Q: What is the target, and where does the binder sit?

A: It is a TerB family tellurite resistance protein from Gammaproteobacteria, possibly a single domain of it. A 68-residue minibinder sets its first and third helices against a largely helical site, where nonpolar side chains lie among charged ones. All structures and binding outcomes here come from computation, and none is measured.

Q: This is the target: MLDRLKSLFASANSESKASAHDLELAAAALLVEVGHADHDSDPREAAAMIAIACKTLQLDKSEAQQLLQDAKHTQSSATSLYEFTELLNRHFSKAQKVELIEDCWRVAFADGDIDRYEDHMIRKIAELLYVSHADFIRAKLKIADTAKNNKR

And this is the starting binder, our first reference: SKEEKRAVYYTAADYFLQAQELWEQGSEESKATARRYNDEILRLLRRNGMERKARSFRRAFEEFVRAQ

Predicted starting complex, target first:
Amino acid sequence: MLDRLKSLFASANSESKASAHDLELAAAALLVEVGHADHDSDPREAAAMIAIACKTLQLDKSEAQQLLQDAKHTQSSATSLYEFTELLNRHFSKAQKVELIEDCWRVAFADGDIDRYEDHMIRKIAELLYVSHADFIRAKLKIADTAKNNKR
Amino acid sequence: SKEEKRAVYYTAADYFLQAQELWEQGSEESKATARRYNDEILRLLRRNGMERKARSFRRAFEEFVRAQ
């Protein structure tokens, strides 16, 4: 699985068409970066990332867990952020990019509060994806409202 | 190994998601099952030498329950 992420970067030099799985890996890597899923991620954030991978990326639980492990293993490097957003820029529509920003906010809101690191990271990802400031703010407010209204 | 511990971590996170879903069903039976899932998460993590993560999971579950 780690070799698949390395293959993505090698394929970028050879212009190959990115598969749906390659795009899933890139999106998962960005979510991992937001969630700090290395040592300090809150279990509620990790649970949110699994739920998103299952529902939004159409993965079963085993596939979601493996994908997030692989993304975390590779995403420890800061240079990976530029590589993943560049891949998504070639293949995602504006609507898909906005949806990804919404997913980033879902991870960040999973423990009820957003810290400055999460806000900064999501803002940086949105800039690299060319998501407008208006859409960035709208996505944040949408997910904040959703999190408040999901009290059962 | 690091890979094994990471796999255990995401297994624990999946069980935590299931515990949240069970708690949200609202019945006393579902809530008891959710607590049992949380207990199994803690045992799994401790068995793998991941005591700090076990404390993190316990606290996250307590906070989730309190927020309900």

What happens in the first round, with the binder swaps Y10L and F16Y?

A: The modelled interface deteriorates sharply. In helix 1 of the reference, Y10 rests against target Q65, L68 and Q69, and F16 against target P43 and R44. The variant cannot be placed reliably. Leucine may cover too little surface, or tyrosine's hydroxyl may fit poorly, but the pair doesn't separate these explanations.

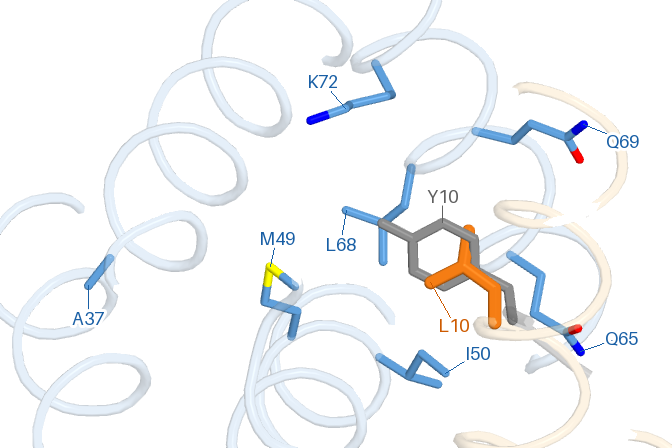
Y10L near target M49, I50, Q65, L68 and Q69, with the old side chain gray, the new one orange and target residues blue. Throughout, dashed lines are the polar contacts of just the one model drawn; the text counts only contacts that most of the models share.

Q: What about R6E with F16L?

A: This pair is predicted to be advantageous and becomes the reference. Binder R6 lay against target Q69 and the similarly charged K72. E6 forms a salt bridge with K72 and retains a hydrogen bond to target H73. Binder L16 keeps target P43 and R44 and adds A47. Better charge matching and a snugger fit could both contribute.

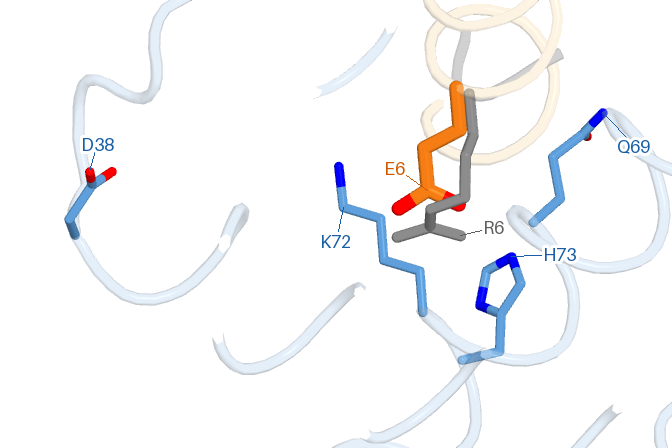
R6E with target D38, Q69, K72 and H73.

Q: How do A7P and A60Q fare?

A: The variant is far less likely to bind, by the model, and has no dependable pose. Binder A7 only grazes target Q69, but proline could disrupt helix 1. In helix 3, A60 sits against target P43 and R44, where glutamine may lack room.

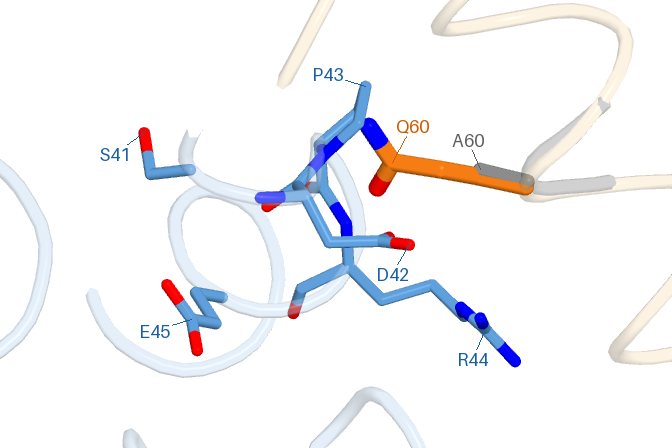
A60Q laid onto the earlier pose, beside target D42, P43 and R44.

Q: And E3P with L17K?

A: They are predicted to be very damaging, leaving the binder's placement uncertain. Binder E3 is peripheral, whereas L17 covers target A47, I50 and A51. Lysine would bring positive charge to that nonpolar patch, near target K61, though proline might also disturb the start of the helix.

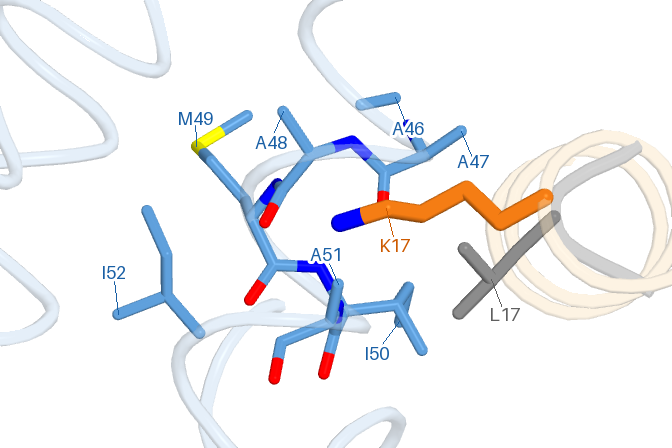
L17K overlaid on the earlier pose, near target A47, I50 and A51.

Q: What do E3I and F64L do?

A: They are predicted to be harmless but bring no real gain, so the reference stays. Binder I3 skims target H73, much as E3 did, and L64 loses the faint contact F64 had with target R44. Neither original side chain seems to contribute much.

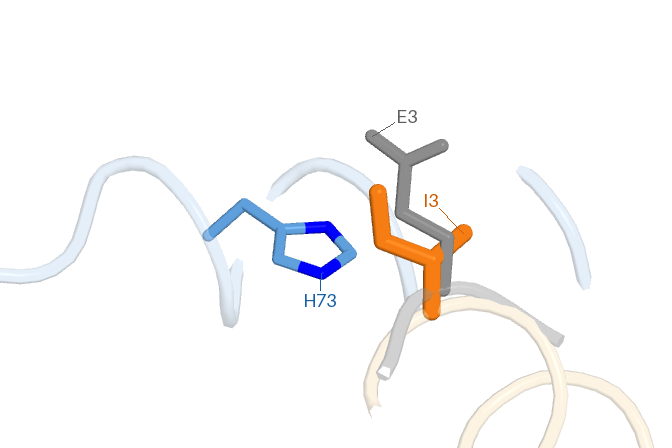
E3I beside target H73.

Q: Suppose the swaps are L16R and L17W?

A: Binding becomes much less likely, by the model, and no clear pose emerges. The two binder leucines together cover target P43, R44, A47, I50 and A51. Arginine could repel R44, and tryptophan may be too bulky for its patch.

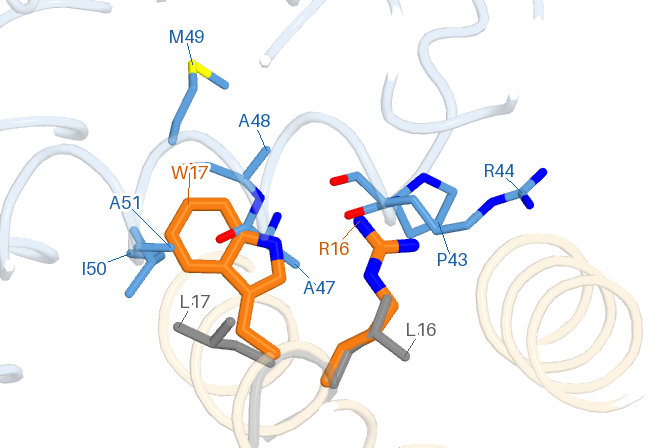
L16R and L17W on the earlier pose, with target P43, R44, A47, I50 and A51.

Q: What comes of A13S with L17D?

A: The prediction is that they are severely harmful, with no trustworthy placement. Binder A13 rests on target A46, and L17 on the neighbouring nonpolar patch. Both swaps make this face of helix 1 more polar, but either could be responsible.

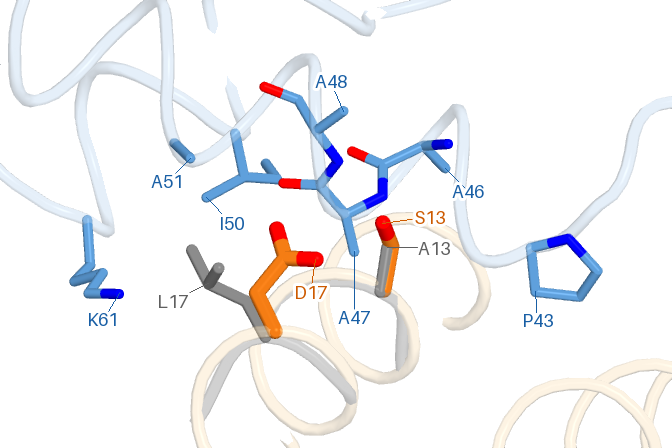
A13S and L17D on the earlier pose, near target A46, A47, I50 and K61.

Q: And Y10W alone?

A: The modelled interface improves, and W10 joins the reference. Tryptophan keeps the tyrosine's contacts with target Q65, L68 and Q69, and also reaches A46, M49 and I50. Its larger ring system appears to fill the nonpolar space between these two helical stretches. As the only swap, it earns the credit.

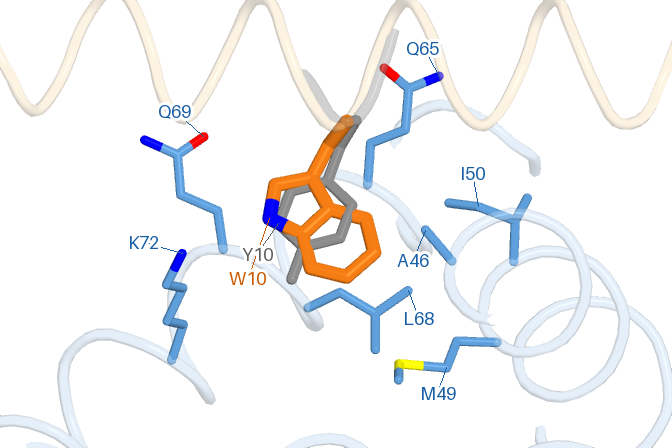
Y10W among target A46, M49, I50, Q65, L68 and Q69.

Q: How about R52Y and F57W, in helix 3?

A: Together they are predicted to be highly damaging. In the reference, binder R52 makes a salt bridge with target D40, and F57 leans on target P43. Losing the charge or enlarging the ring could explain it, but there is no reliable new pose to consult.

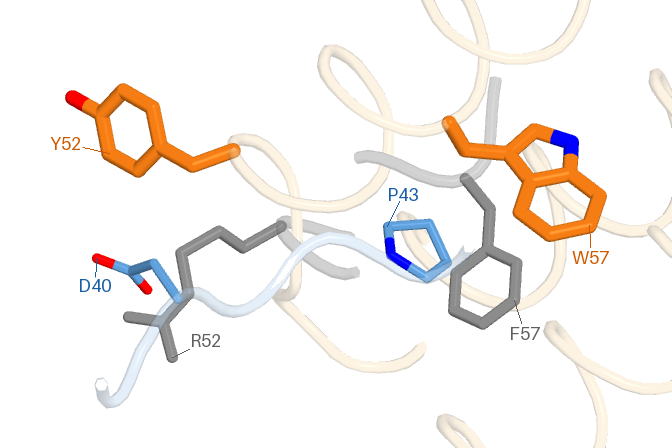
R52Y and F57W with target D40 and P43.

Q: What does A13K do?

A: It makes the design far less likely to bind, by the model, with no settled pose. The methyl group of binder A13 meets target A46 in the middle of the interface. Such a close approach probably leaves no space for a long, charged side chain.

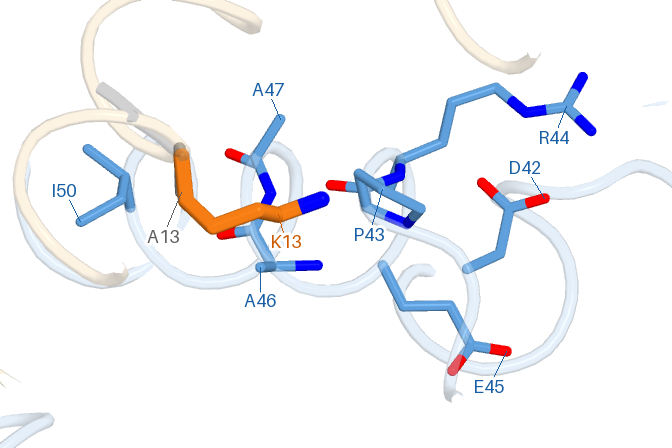
A13K laid onto the earlier pose, near target P43, A46, A47 and I50.

Q: And L16Y?

A: The modelled interface deteriorates greatly, and the placement becomes doubtful. Binder L16 fits against target P43, R44 and A47. Phenylalanine was accommodated here at the start, so a ring alone may not be the trouble. Tyrosine's added length and polarity may be, which also fits the first round.

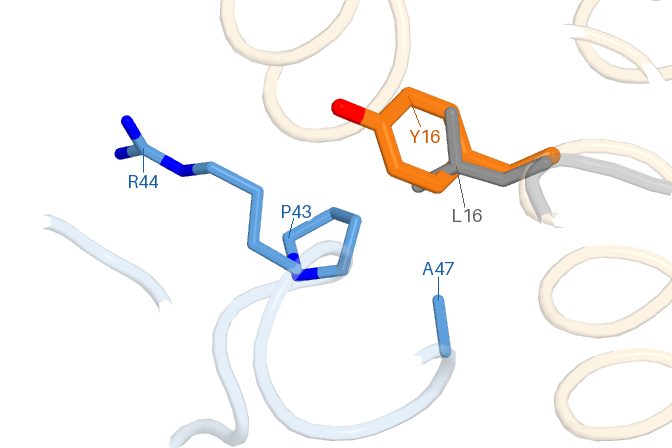
L16Y beside target P43, R44 and A47.

Q: What is the outcome for Q18E?

A: It is predicted to be harmful and is not kept. Binder Q18 only brushes target K61, while E18 forms a salt bridge with it. That looks favourable, so the contacts don't explain the result.

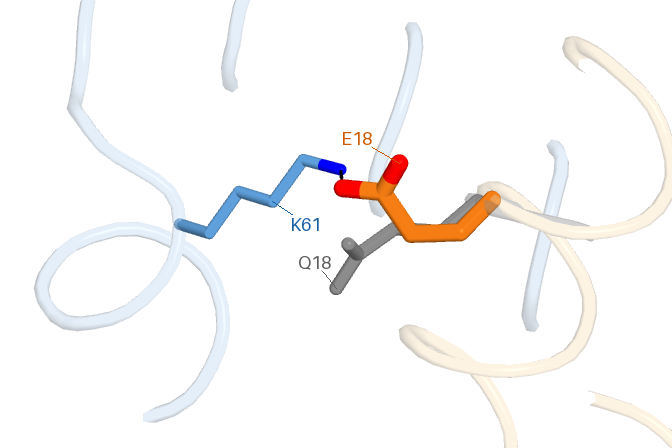
Q18E with target K61.

Q: What about A7M with Q20M?

A: The model finds this variant more likely to bind, making it the reference. Binder A7 hardly reached target Q69, whereas M7 lies against Q66 and Q69. Farther along helix 1, M20 settles against target R44, which Q20 only grazed. Flexible methionines can pack along the carbon portions of polar side chains, and either may be helping.

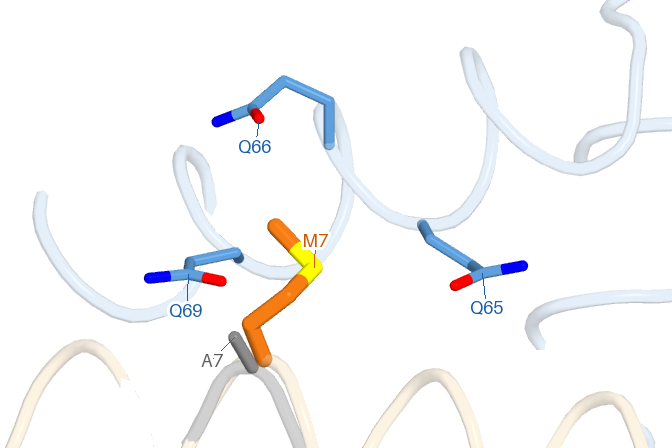
A7M near target Q65, Q66 and Q69.

Q: And M7A with L17D?

A: The modelled interface improves, and both swaps carry forward. Position 7 gives up its packing. Binder D17 keeps target A47, loses I50 and A51, and gains a salt bridge with K61. Elsewhere, binder Q18 now rests on K61, and binder E24 pairs with target R152. These gains may outweigh the lost packing. Since aspartate can work here, the earlier setback with L17D may owe more to A13S, although the surrounding sequence has changed too.

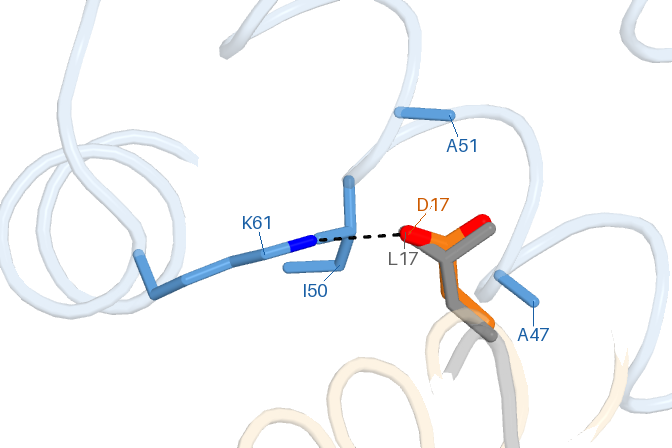
L17D with target A47, I50, A51 and K61.

Q: How do A13S and Q68K turn out?

A: They are predicted to be very harmful, and the pose is unresolved. Binder Q68, at the chain's end, has no lasting target contact, so suspicion falls on replacing A13 against target A46. Even a small hydroxyl may be unwelcome there, though serine is not tested alone.

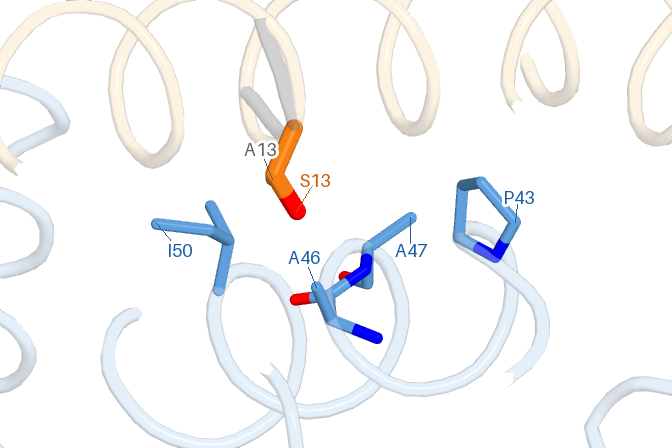
A13S overlaid on the earlier pose, with target P43, A46, A47 and I50.

Q: What happens with E63R and Q68H?

A: The modelled interface deteriorates badly. Binder E63 pairs with target R44 while sitting near the like-charged D42. R63 reverses this, pairing with D42 and facing R44, and H68 just brushes target K151. Binder R52 gains a bridge to target D40, but binder E24 loses its bridge to R152. The exchange seems unfavourable, though the contacts don't account for so large a drop.

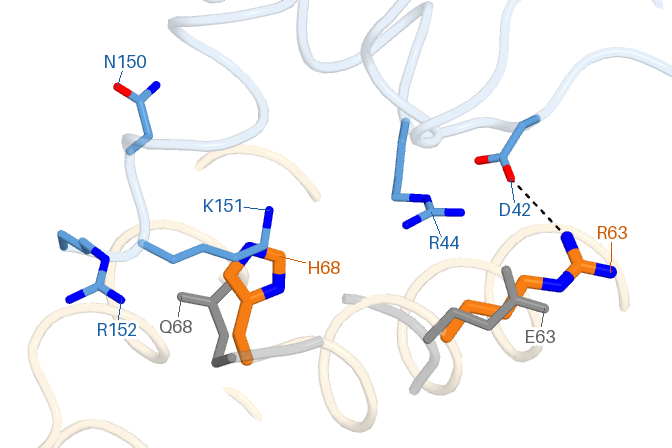
E63R and Q68H with target D42, R44, K151 and R152.

Q: What about Q18L with E24L?

A: By the model, binding is much less likely, with no convincing pose. Binder Q18 contacts target K61, and E24 bridges to target R152. Leucines would remove that bridge and offer nonpolar partners to positive residues, probably a poor match.

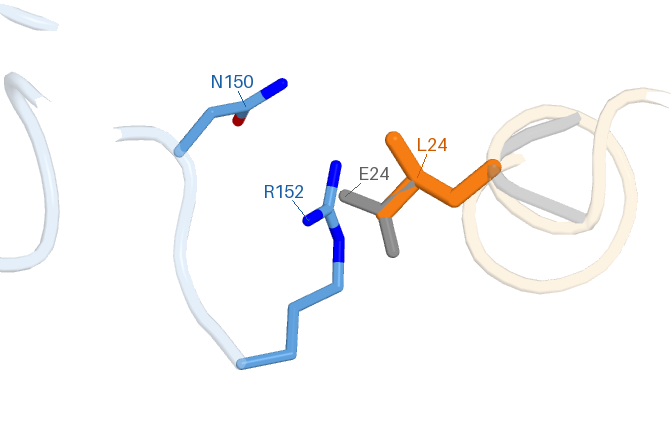
E24L on the earlier pose, beside target N150 and R152.

Q: And E3R with M20K?

A: These swaps are predicted to be strongly damaging, and the new contacts are uncertain. Binder E3 has a backbone hydrogen bond with target Q69, and M20 lies against target R44. Lysine could repel R44, but a contribution from E3R cannot be excluded.

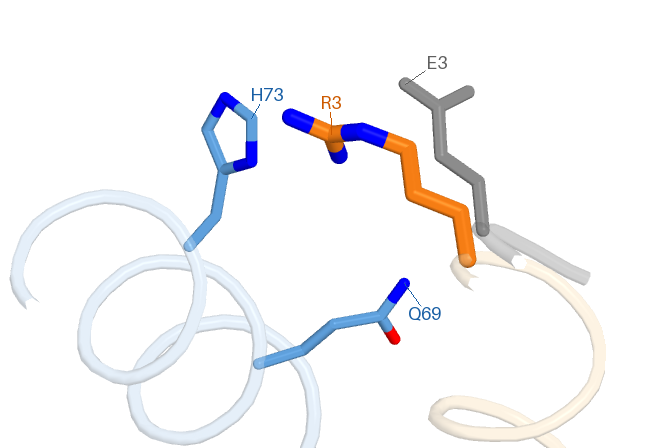
E3R near target Q69 and H73.

Q: Which design comes out best overall?

A: The reference from the M7A and L17D round, which the model finds far more likely to bind than the start, with a confidently predicted interface. It carries R6E, Y10W, F16L, L17D and Q20M.

Its sequence is: SKEEKEAVYWTAADYLDQAMELWEQGSEESKATARRYNDEILRLLRRNGMERKARSFRRAFEEFVRAQ

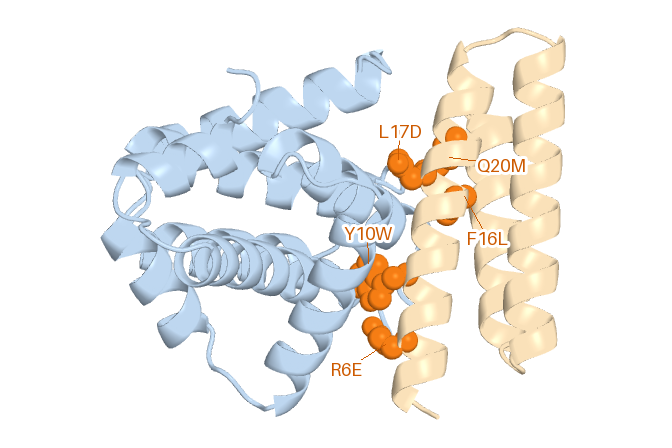
The final complex, with the target pale blue, the binder pale orange and side chains that differ from the start as orange spheres.

Q: What does this target want from a binder?

A: The predictions favour a closely fitted nonpolar centre on helix 1. The clearest evidence is for tryptophan at binder position 10, spanning target M49, I50 and L68. Beside it they favour a small alanine at 13 against target A46, leucine at 16 against P43, R44 and A47, and methionine at 20 along R44. From helix 3, binder F57 and A60 cover target P43.

Around that centre, they favour acidic binder residues facing the target's positive ones: E6 near K72, D14 and D17 with K61, E24 with R152, and E63 with R44. Support for these comes from paired swaps or contacts alone, and Q18E shows that another salt bridge need not help.

The predictions argue directly against lysine at 13 and tyrosine at 16. More tentatively, they disfavour serine at 13, proline in helix 1, extra bulk at 57 or 60, and positive charge at 16, 17, 20 or 63.